Antibody Fv variants against ribosomal protein uL22

The target is the bacterial large ribosomal subunit protein uL22: MMIVKAEGKFLRITPPKVRQVMDLIRNKDVIEAEAILLNLNKRSKEYLIKILQSAISNAKIKGFNPEQLYISKIICNVGPAWKRFKAAAFGRAAPIKKRTAHIRIELDLKTH

The starting Fv, numbered sequentially along each chain, is: VH: QVQLQESGPGLVKPSETLSLTCTVSGFSVSDNQWHWVRQAPGKGLEWLGVILSDGRTYYNTPFTSRLTISVDTSKNQFSLKLSSVTAADTAVYYCAREFQSYFDHWGQGTLVTVSS VL: EIVLTQSPDFQSVTPKEKVTITCRASQSSYGSLHWYQQKPDQSPKLLIKHATTLASGIPSRFSGSGSGTDFTLTINSLEAEDAATYYCQQRYRLPVTFGQGTKLEIK

Predicted starting complex, target first:
Amino acid sequence: MMIVKAEGKFLRITPPKVRQVMDLIRNKDVIEAEAILLNLNKRSKEYLIKILQSAISNAKIKGFNPEQLYISKIICNVGPAWKRFKAAAFGRAAPIKKRTAHIRIELDLKTH
Amino acid sequence: QVQLQESGPGLVKPSETLSLTCTVSGFSVSDNQWHWVRQAPGKGLEWLGVILSDGRTYYNTPFTSRLTISVDTSKNQFSLKLSSVTAADTAVYYCAREFQSYFDHWGQGTLVTVSS
Amino acid sequence: EIVLTQSPDFQSVTPKEKVTITCRASQSSYGSLHWYQQKPDQSPKLLIKHATTLASGIPSRFSGSGSGTDFTLTINSLEAEDAATYYCQQRYRLPVTFGQGTKLEIK
């Protein structure tokens, strides 16, 4: 059950890196989660801040106060990998793999 | 213009079920969060429960076994049923609309007396 | 459950005086604290939403302040029609709770 959701797709970050930050905010009140992310010194927080702020905006449109809400679900799925090439020995190109992630945040009303 | 109006019997016998209806105009009952609040004579406000726009209900702890809140979208109404009433349930009953955590619209209130 | 305790329970006040009513929450309500006025035989009327924001149509002599656990409703220059009972209400967490009320009377 959820009131609103927001997603970020094709984000240039590996799922393990973003999941470390997701664990800090899973099931937190929206206000607390935003404070945690703002004080965190990790690149992945910027993706999560943007997605969370989008979910908050969606909730306001539906007539909810963000203070009433908590992160009821936060999911990171593996996205497609992008191939890049770099110069390698003997005039050849070596492939490199750039991973992506898809992140969804769902908000719901606090009970209790 | 938004208007909420409570209706129902003003007298209910002990052990019976108190049943009230709030008729809503100016908003769709299915798009909003609706509350019941009561006030015993000379006393403060007591929250009873809410029905959300998605149909979920939450009741205040003393009433979880006795209270049912429901919606009738065809009549644009929501209702309260409180079973097994006693004299302690005598009060003015208000319906209210919640917007962003506050109650911006209230009904006029209806006095319900529980007496044999 | 967040308990709201108002102070005072009752106050008799001379017109034109400043009146201050407090509401203390047992745990943080952030800005989800609201104030209502109720006159005898009437339903409550919203005065202040989100601790500090004046509701539509409410005279500017009313103001709200505070955050977290300590909140204040102020009437800068009391008018005769301000005789009523005042309630704070939180909806940061369910169940919704109200303060016990503060009754103001005119001397």
């Amino acid at each position: 059950m959820m009131i609103v959701k927001a997603e970020g797709k094709f984000l240039r970050i590996t799922p393990p890196k973003v999941r470390q930050v997701m664990d800090l905010i899973r099931n937190k009140d929206v206000i607390e989660a935003e404070a945690i992310l703002l004080n965190l010194n990790k690149r992945s927080k910027e993706y999560l801040i943007k997605i969370l702020q989008s979910a908050i905006s969606n909730a306001k449109i539906k007539g909810f106060n963000p203070e009433q809400l908590y992160i009821s679900k936060i999911i990171c799925n593996v996205g497609p990998a992008w191939k890049r090439f770099k110069a390698a020995a003997f005039g050849r190109a070596a492939p490199i793999k750039k991973r992506t992630a898809h992140i969804r945040i769902e908000l719901d009303l606090k009970t209790h | 213009q938004v208007q909420l109006q409570e209706s129902g019997p003003g007298l209910v016998k002990p052990s019976e079920t108190l049943s009230l209806t709030c008729t809503v105009s100016g908003f769709s009952v299915s798009d909003n969060q609706w509350h019941w609040v009561r006030q015993a004579p000379g006393k403060g406000l007591e929250w009873l429960g809410v029905i959300l726009s998605d149909g979920r209900t939450y009741y205040n702890t003393p009433f979880t076994s006795r209270l049912t809140i429901s919606v009738d979208t065809s009549k644009n109404q929501f209702s309260l049923k409180l079973s097994s009433v006693t004299a302690a349930d005598t009060a003015v009953y208000y319906c209210a609309r919640e917007f962003q955590s506050y109650f911006d619209h209230w009904g006029q209130g209806t006095l319900v007396t529980v007496s044999s | 459950e967040i308990v709201l305790t108002q102070s005072p329970d009752f106050q008799s006040v001379t017109p034109k005086e400043k009146v201050t009513i407090t509401c203390r929450a047992s745990q943080s309500s952030y800005g989800s604290l609201h104030w209502y006025q109720q006159k005898p035989d009437q339903s409550p009327k919203l005065l202040i939403k989100h601790a500090t924001t004046l509701a539509s149509g409410i005279p500017s002599r009313f103001s709200g302040s505070g955050s977290g656990t300590d909140f204040t409703l102020t009437i800068n220059s009391l008018e005769a029609e301000d005789a009523a009972t005042y309630y704070c209400q939180q909806r940061y967490r369910l169940p919704v709770t109200f303060g016990q009320g503060t009754k103001l009377e005119i001397k």

All structures and binding outcomes here are computed predictions, not measurements.

The first variant swaps heavy arginine 56 to tyrosine, and predicted binding gets far worse. In the starting design, this CDR-H2 arginine forms a salt bridge with target Asp108 and rests against target Met1. Tyrosine has no positive charge to offer the aspartate, a likely reason for the loss, though the variant cannot be placed reliably on the target. Arginine stays.

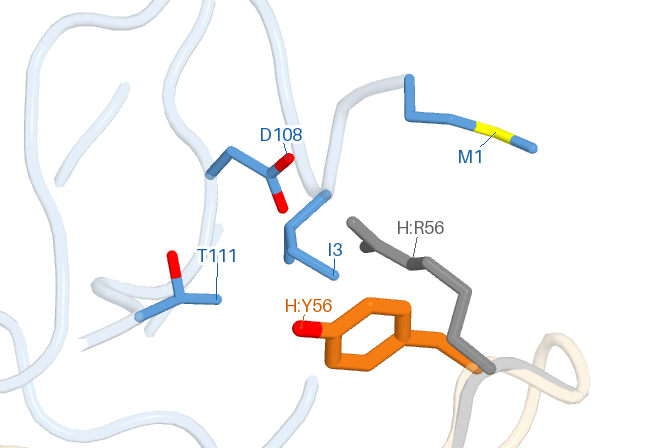
Heavy arginine 56 (gray) to tyrosine (orange), overlaid on the earlier pose, with target Met1, Ile3, Asp108 and Thr111 in blue. The close-ups each come from a single predicted structure, whose polar contacts are dashed; only those that persist from model to model count as bonds in the text.

For the light serine 32 to lysine variant, predicted affinity falls far below that of the starting design. Light Ser32, in CDR-L1, hydrogen bonds to target Glu67 through both backbone and side chain. A lysine near a glutamate might seem attractive, but no dependable binding arrangement emerges. The long side chain probably cannot fit where the short hydroxyl does.

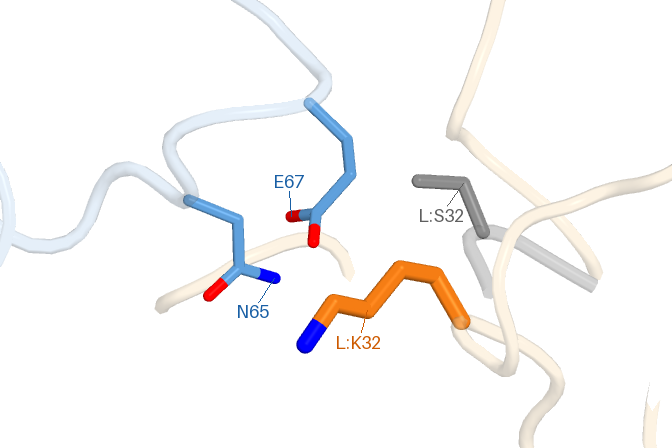
Light serine 32 to lysine, beside target Asn65 and Glu67.

Checked in silico, heavy serine 101 to lysine looks like a large downgrade. The serine sits in CDR-H3, tucked against target Gln68. The lysine's contacts are too uncertain to describe, but its length and charge may both be hard to accommodate there.

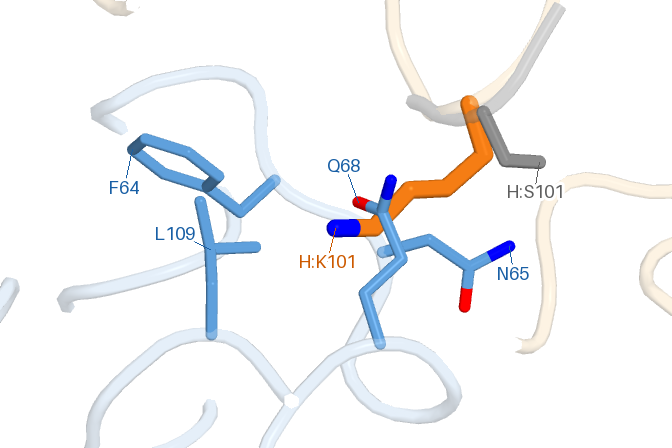
Heavy serine 101 to lysine, overlaid on the earlier pose, with target Phe64, Asn65, Gln68 and Leu109.

When heavy serine 101 goes to asparagine instead, predicted binding gets worse, though less severely. It is unclear whether the contact with target Gln68 survives, since this complex is also uncertain. Asparagine is neutral and only modestly larger than serine, so limited room would explain both swaps better than charge alone.

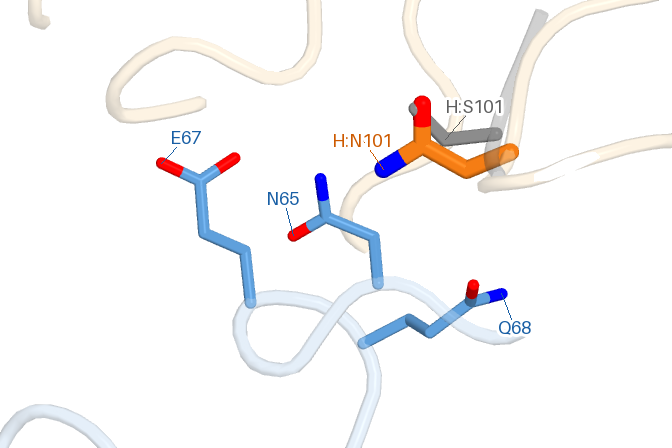
Heavy serine 101 to asparagine, near target Asn65, Glu67 and Gln68.

For the light arginine 93 to tryptophan variant, predicted affinity stays about level. This CDR-L3 arginine makes a salt bridge with target Asp29 and lies against target Lys110 and His112. Tryptophan keeps that packing while removing both the bridge and the like-charge pairing with Lys110, effects that may roughly cancel. The starting design remains the best so far.

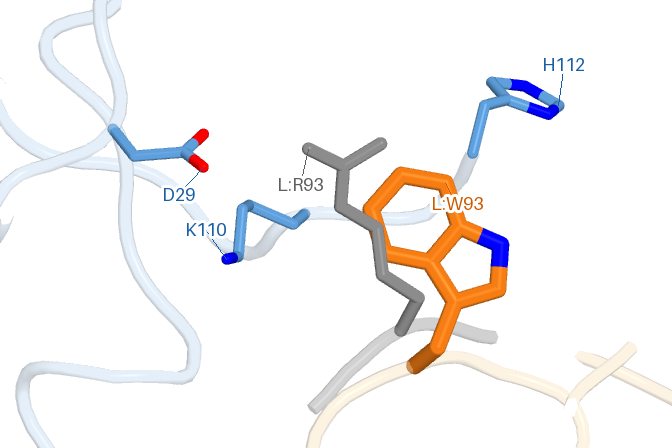
Light arginine 93 to tryptophan, with target Asp29, Lys110 and His112.

In the model, light serine 32 to tyrosine comes out as a downgrade. Serine's hydrogen bonds to target Glu67 give way to an arrangement too uncertain to interpret. Tyrosine also has a hydroxyl, but at the far end of a bulky ring, again suggesting that this position needs a short side chain.

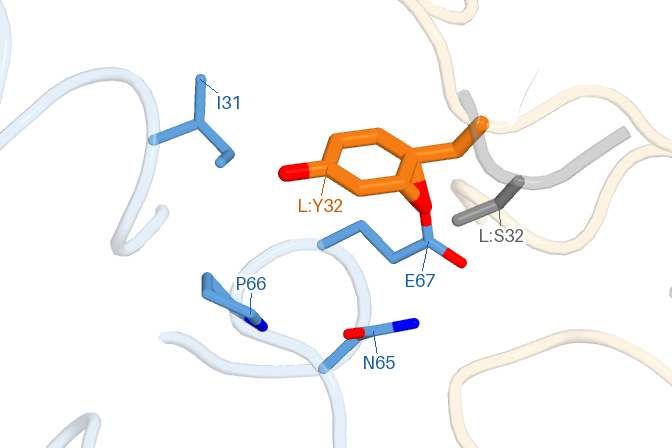
Light serine 32 to tyrosine, among target Ile31, Asn65, Pro66 and Glu67.

With light glycine 31 swapped to serine, predicted binding gets better. The CDR-L1 glycine reaches target Glu67 only through its backbone. Serine keeps that hydrogen bond and adds its own hydroxyl as a partner, while heavy Ser101 gains a hydrogen bond to target Asn65. A carboxylate can accept several donors, so satisfying Glu67 more fully probably helps. This becomes the best design so far.

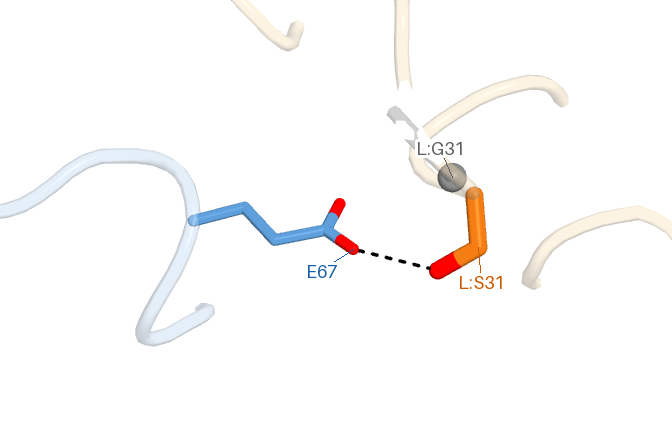
Light glycine 31 to serine, next to target Glu67.

For the light tyrosine 30 to arginine variant, predicted affinity rises above the best design so far. The CDR-L1 tyrosine only grazes target Ile31 and Glu67, whereas arginine lies against both. There are apparent costs: its charge comes near target Lys110, and light Arg93 loses its salt bridge with target Asp29. Closer packing and a positive charge beside acidic residues plausibly outweigh them. The swap is carried forward with light Ser31.

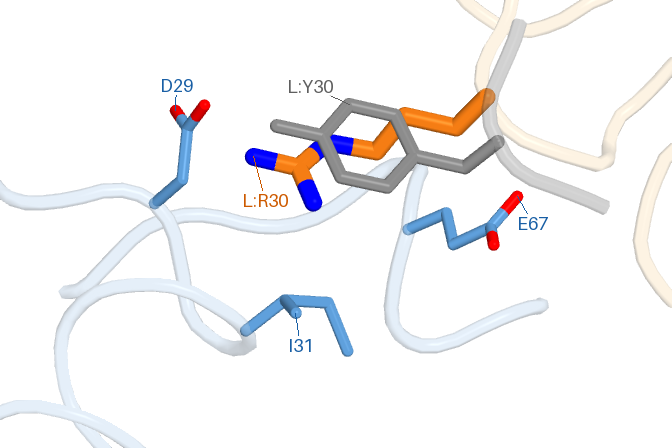
Light tyrosine 30 to arginine, with target Asp29, Ile31 and Glu67.

Checked in silico, light arginine 30 to asparagine looks like a step down. The shorter, neutral side chain still meets target Glu67 but no longer packs against target Ile31. Elsewhere, light Ser32 loses a hydrogen bond to target Asn65, and light Arg91 loses its packing against target Leu109. Arginine's reach or charge seems to matter, and it is retained.

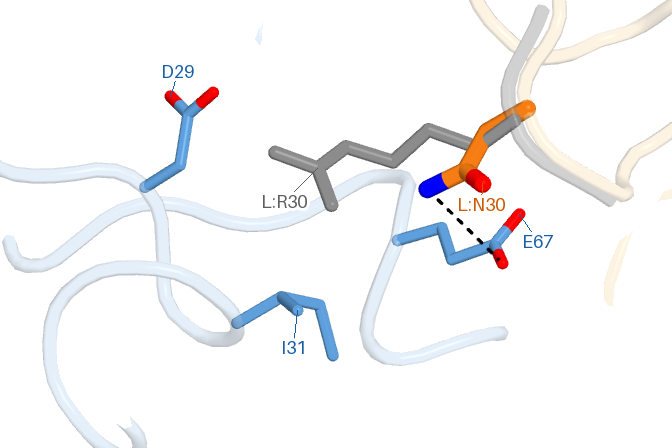
Light arginine 30 to asparagine, with target Asp29, Ile31 and Glu67.

When it comes to heavy phenylalanine 99 to aspartate, predicted binding stays about where it was. The CDR-H3 ring rests on target Gly63, while aspartate only brushes that residue and target Lys60. Neighbouring contacts shift both ways: heavy Gln33 gains a hydrogen bond to the target Gly63 backbone and heavy Tyr58 meets target Leu109, but heavy Gln100 and Ser101 lose packing against target Gly63 and Gln68, respectively. The ring appears dispensable, but without a gain the swap is dropped.

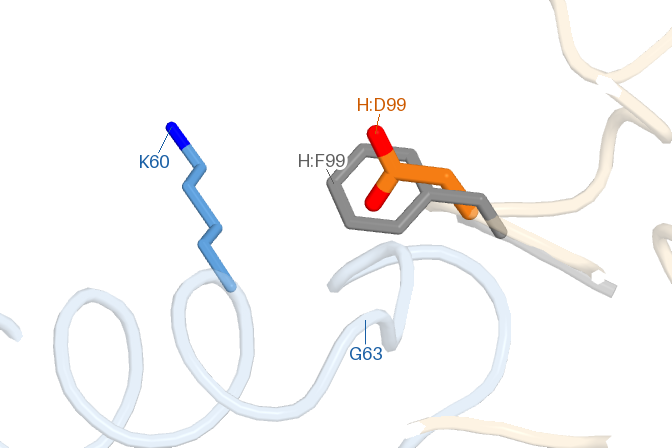
Heavy phenylalanine 99 to aspartate, near target Lys60 and Gly63.

For the light arginine 91 to serine variant, computed affinity rises. This CDR-L3 arginine has a backbone hydrogen bond to target Gln68 and leans on target Leu109. Serine hardly reaches Gln68, so its own contacts do not explain the gain. Removing a bulky, charged residue may let its neighbours settle: heavy Gln33 now hydrogen bonds to the backbone of target Lys62, and light Arg93 to that of target Thr111, while its charge no longer crowds target Lys110. Light Ser32 gives up its bond to target Asn65. This is the new best design so far.

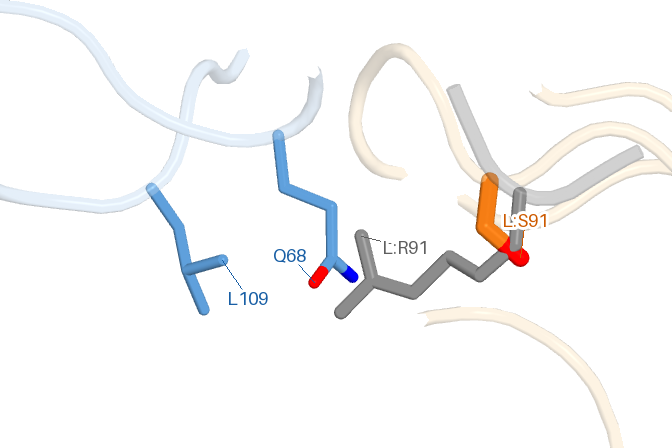
Light arginine 91 to serine, with target Gln68 and Leu109.

In silico, light serine 91 to glycine looks like a wash. Both residues only skim target Gln68, which fits the idea that small size matters more here than the hydroxyl. Serine is kept.

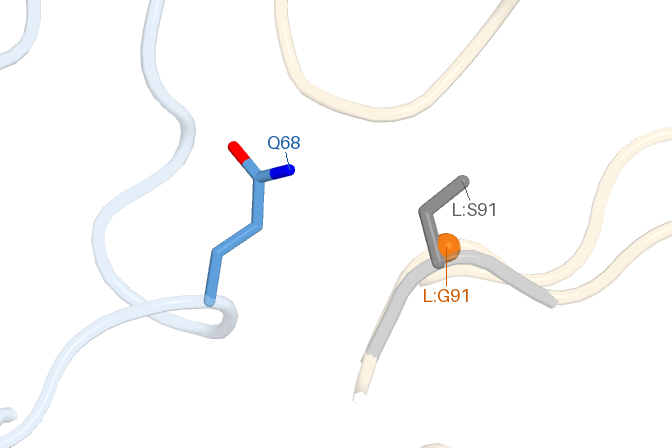
Light serine 91 to glycine, beside target Gln68.

With light arginine 30 swapped to phenylalanine, predicted binding gets far worse. In the best design so far, the arginine now forms a salt bridge with target Asp29 as well as touching target Ile31 and Glu67. Phenylalanine keeps only Ile31, and light Arg93 and Leu94 both lose contacts with target His112. Together with tyrosine and asparagine, this suggests that the acidic patch prefers a long, positive side chain.

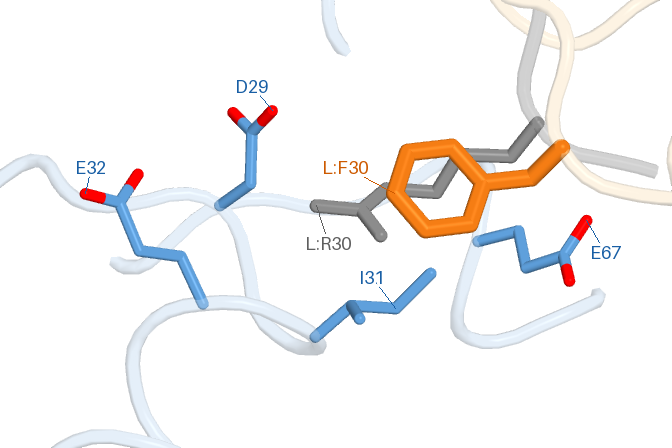
Light arginine 30 to phenylalanine, among target Asp29, Ile31, Glu32 and Glu67.

For the light tyrosine 92 to glutamine variant, predicted affinity falls sharply. The CDR-L3 tyrosine links separate stretches of the target, hydrogen bonding to Asp29 and Lys110 and packing against Glu67 and Lys110. Glutamine still touches Lys110 and finds the Glu67 backbone, but loses the original hydrogen bonds, and CDR-H3 packing on target Asn65 and Gln68 also slips. A rigid ring with a polar tip probably spans this junction better than a flexible amide.

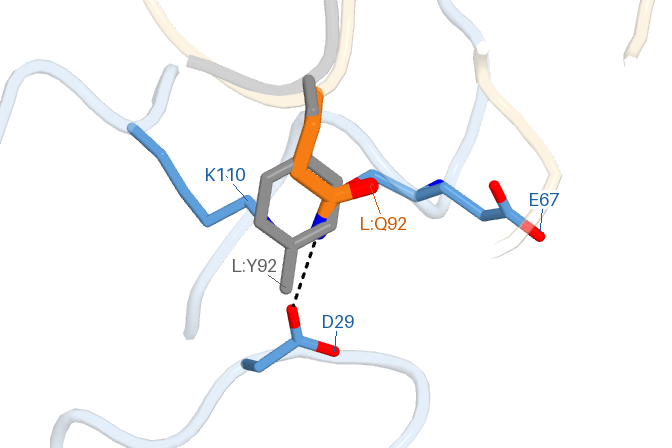
Light tyrosine 92 to glutamine, with target Asp29, Glu67 and Lys110.

In the model, light leucine 94 to glutamine is a large downgrade. Either residue at this CDR-L3 position packs against target Leu109 and Thr111 and pairs its backbone with target Lys110 and His112. Only the bond from heavy Gln33 to the target Lys62 backbone disappears, so the contacts hardly account for so large a drop. One possibility is the cost of burying a polar amide against Leu109.

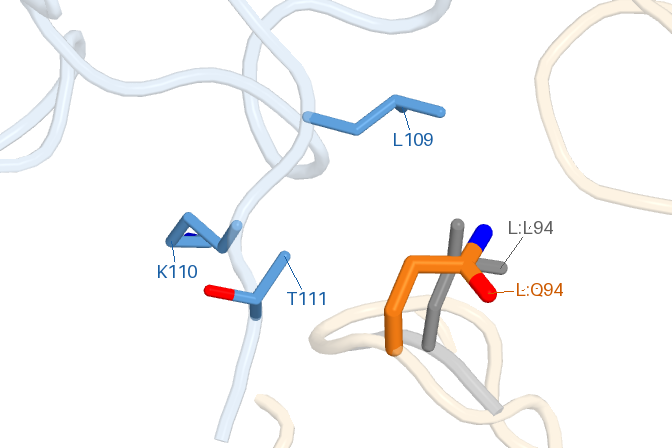
Light leucine 94 to glutamine, alongside target Leu109, Lys110 and Thr111.

When light serine 32 is swapped to arginine, predicted binding gets far worse. Serine still hydrogen bonds to target Glu67 in the best design so far, whereas the arginine variant has no trustworthy placement. As with lysine and tyrosine, bulk is the likely problem, and a complementary charge does not appear to compensate.

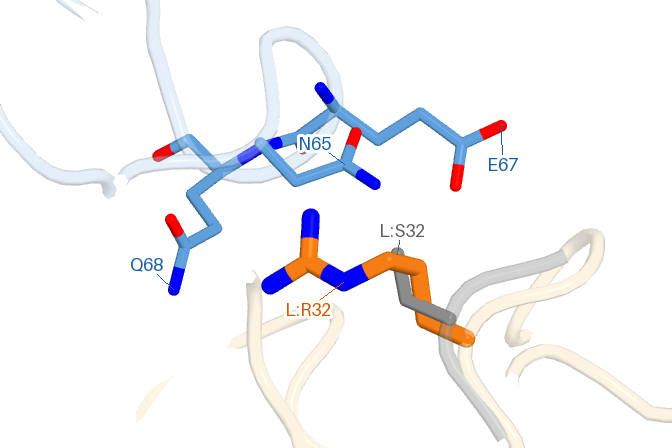
Light serine 32 to arginine, near target Asn65, Glu67 and Gln68.

For the heavy glutamine 100 to lysine variant, expected affinity stays roughly level. The CDR-H3 glutamine lies along target Gly63, Phe64 and Asn65. Lysine loses that packing, and heavy Phe99 leaves Gly63, but the backbone hydrogen bond to Gly63 survives and light Tyr92 gains a backbone bond to target Lys110. The main chain may be what matters most here. The swap is not kept.

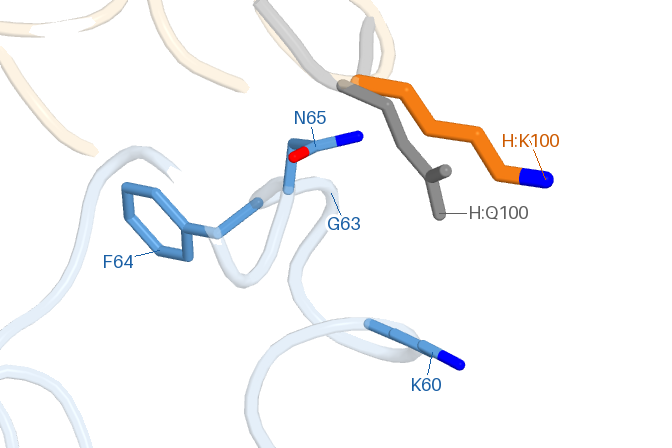
Heavy glutamine 100 to lysine, with target Lys60, Gly63, Phe64 and Asn65.

Checked in silico, heavy arginine 56 to glutamate looks like a severe downgrade. It puts a negative charge in place of the partner of target Asp108, and the resulting complex is too uncertain to read. Repulsion may contribute, but neutral tyrosine also fares very badly, so the missing salt bridge is the simpler explanation.

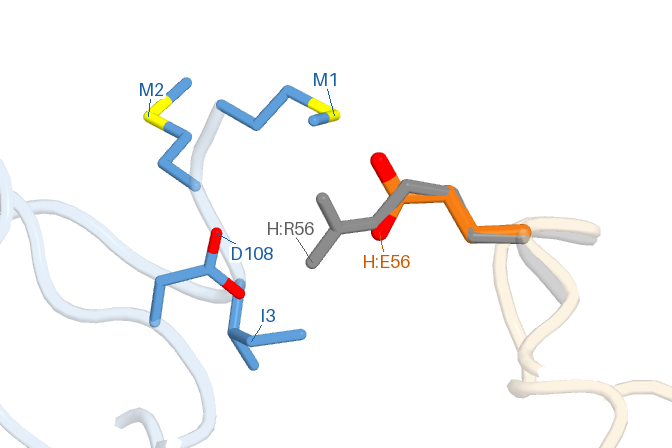
Heavy arginine 56 to glutamate, overlaid on the earlier pose, with target Met1, Met2, Ile3 and Asp108.

The best design overall carries three light chain swaps: tyrosine 30 to arginine, glycine 31 to serine and arginine 91 to serine. It is predicted to bind far better than the start, with moderate confidence in the modelled interface.

Its sequence is: VH: QVQLQESGPGLVKPSETLSLTCTVSGFSVSDNQWHWVRQAPGKGLEWLGVILSDGRTYYNTPFTSRLTISVDTSKNQFSLKLSSVTAADTAVYYCAREFQSYFDHWGQGTLVTVSS VL: EIVLTQSPDFQSVTPKEKVTITCRASQSSRSSLHWYQQKPDQSPKLLIKHATTLASGIPSRFSGSGSGTDFTLTINSLEAEDAATYYCQQSYRLPVTFGQGTKLEIK

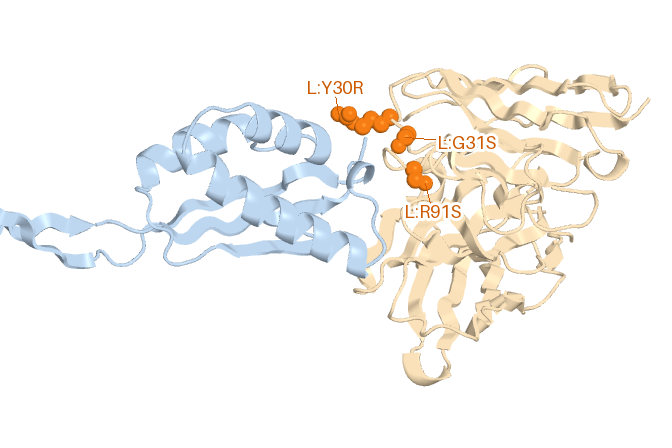
The whole final complex, with the target pale blue, the binder pale orange and the side chains that differ from the start as orange spheres.

Against this target, the predictions favor small hydrogen bond donors at light 31 and 32, gathered around target Glu67, and arginines at light 30 and heavy 56, facing target Asp29 and Asp108. In CDR-L3 they favor tyrosine at light 92, between target Asp29, Glu67 and Lys110, and a hydrophobic leucine at light 94, against target Leu109 and Thr111. Light 91 and heavy 101, both near target Gln68, do best when small. Light 93, heavy 99 and heavy 100 look more tolerant, though each judgement rests on a single swap.

The predictions argue against enlarging light 32 or heavy 101, removing the positive charge at light 30 or heavy 56, and trading light Tyr92 or Leu94 for a flexible polar residue. A positive side chain near one of the target's acids appears to help only where there is room for it.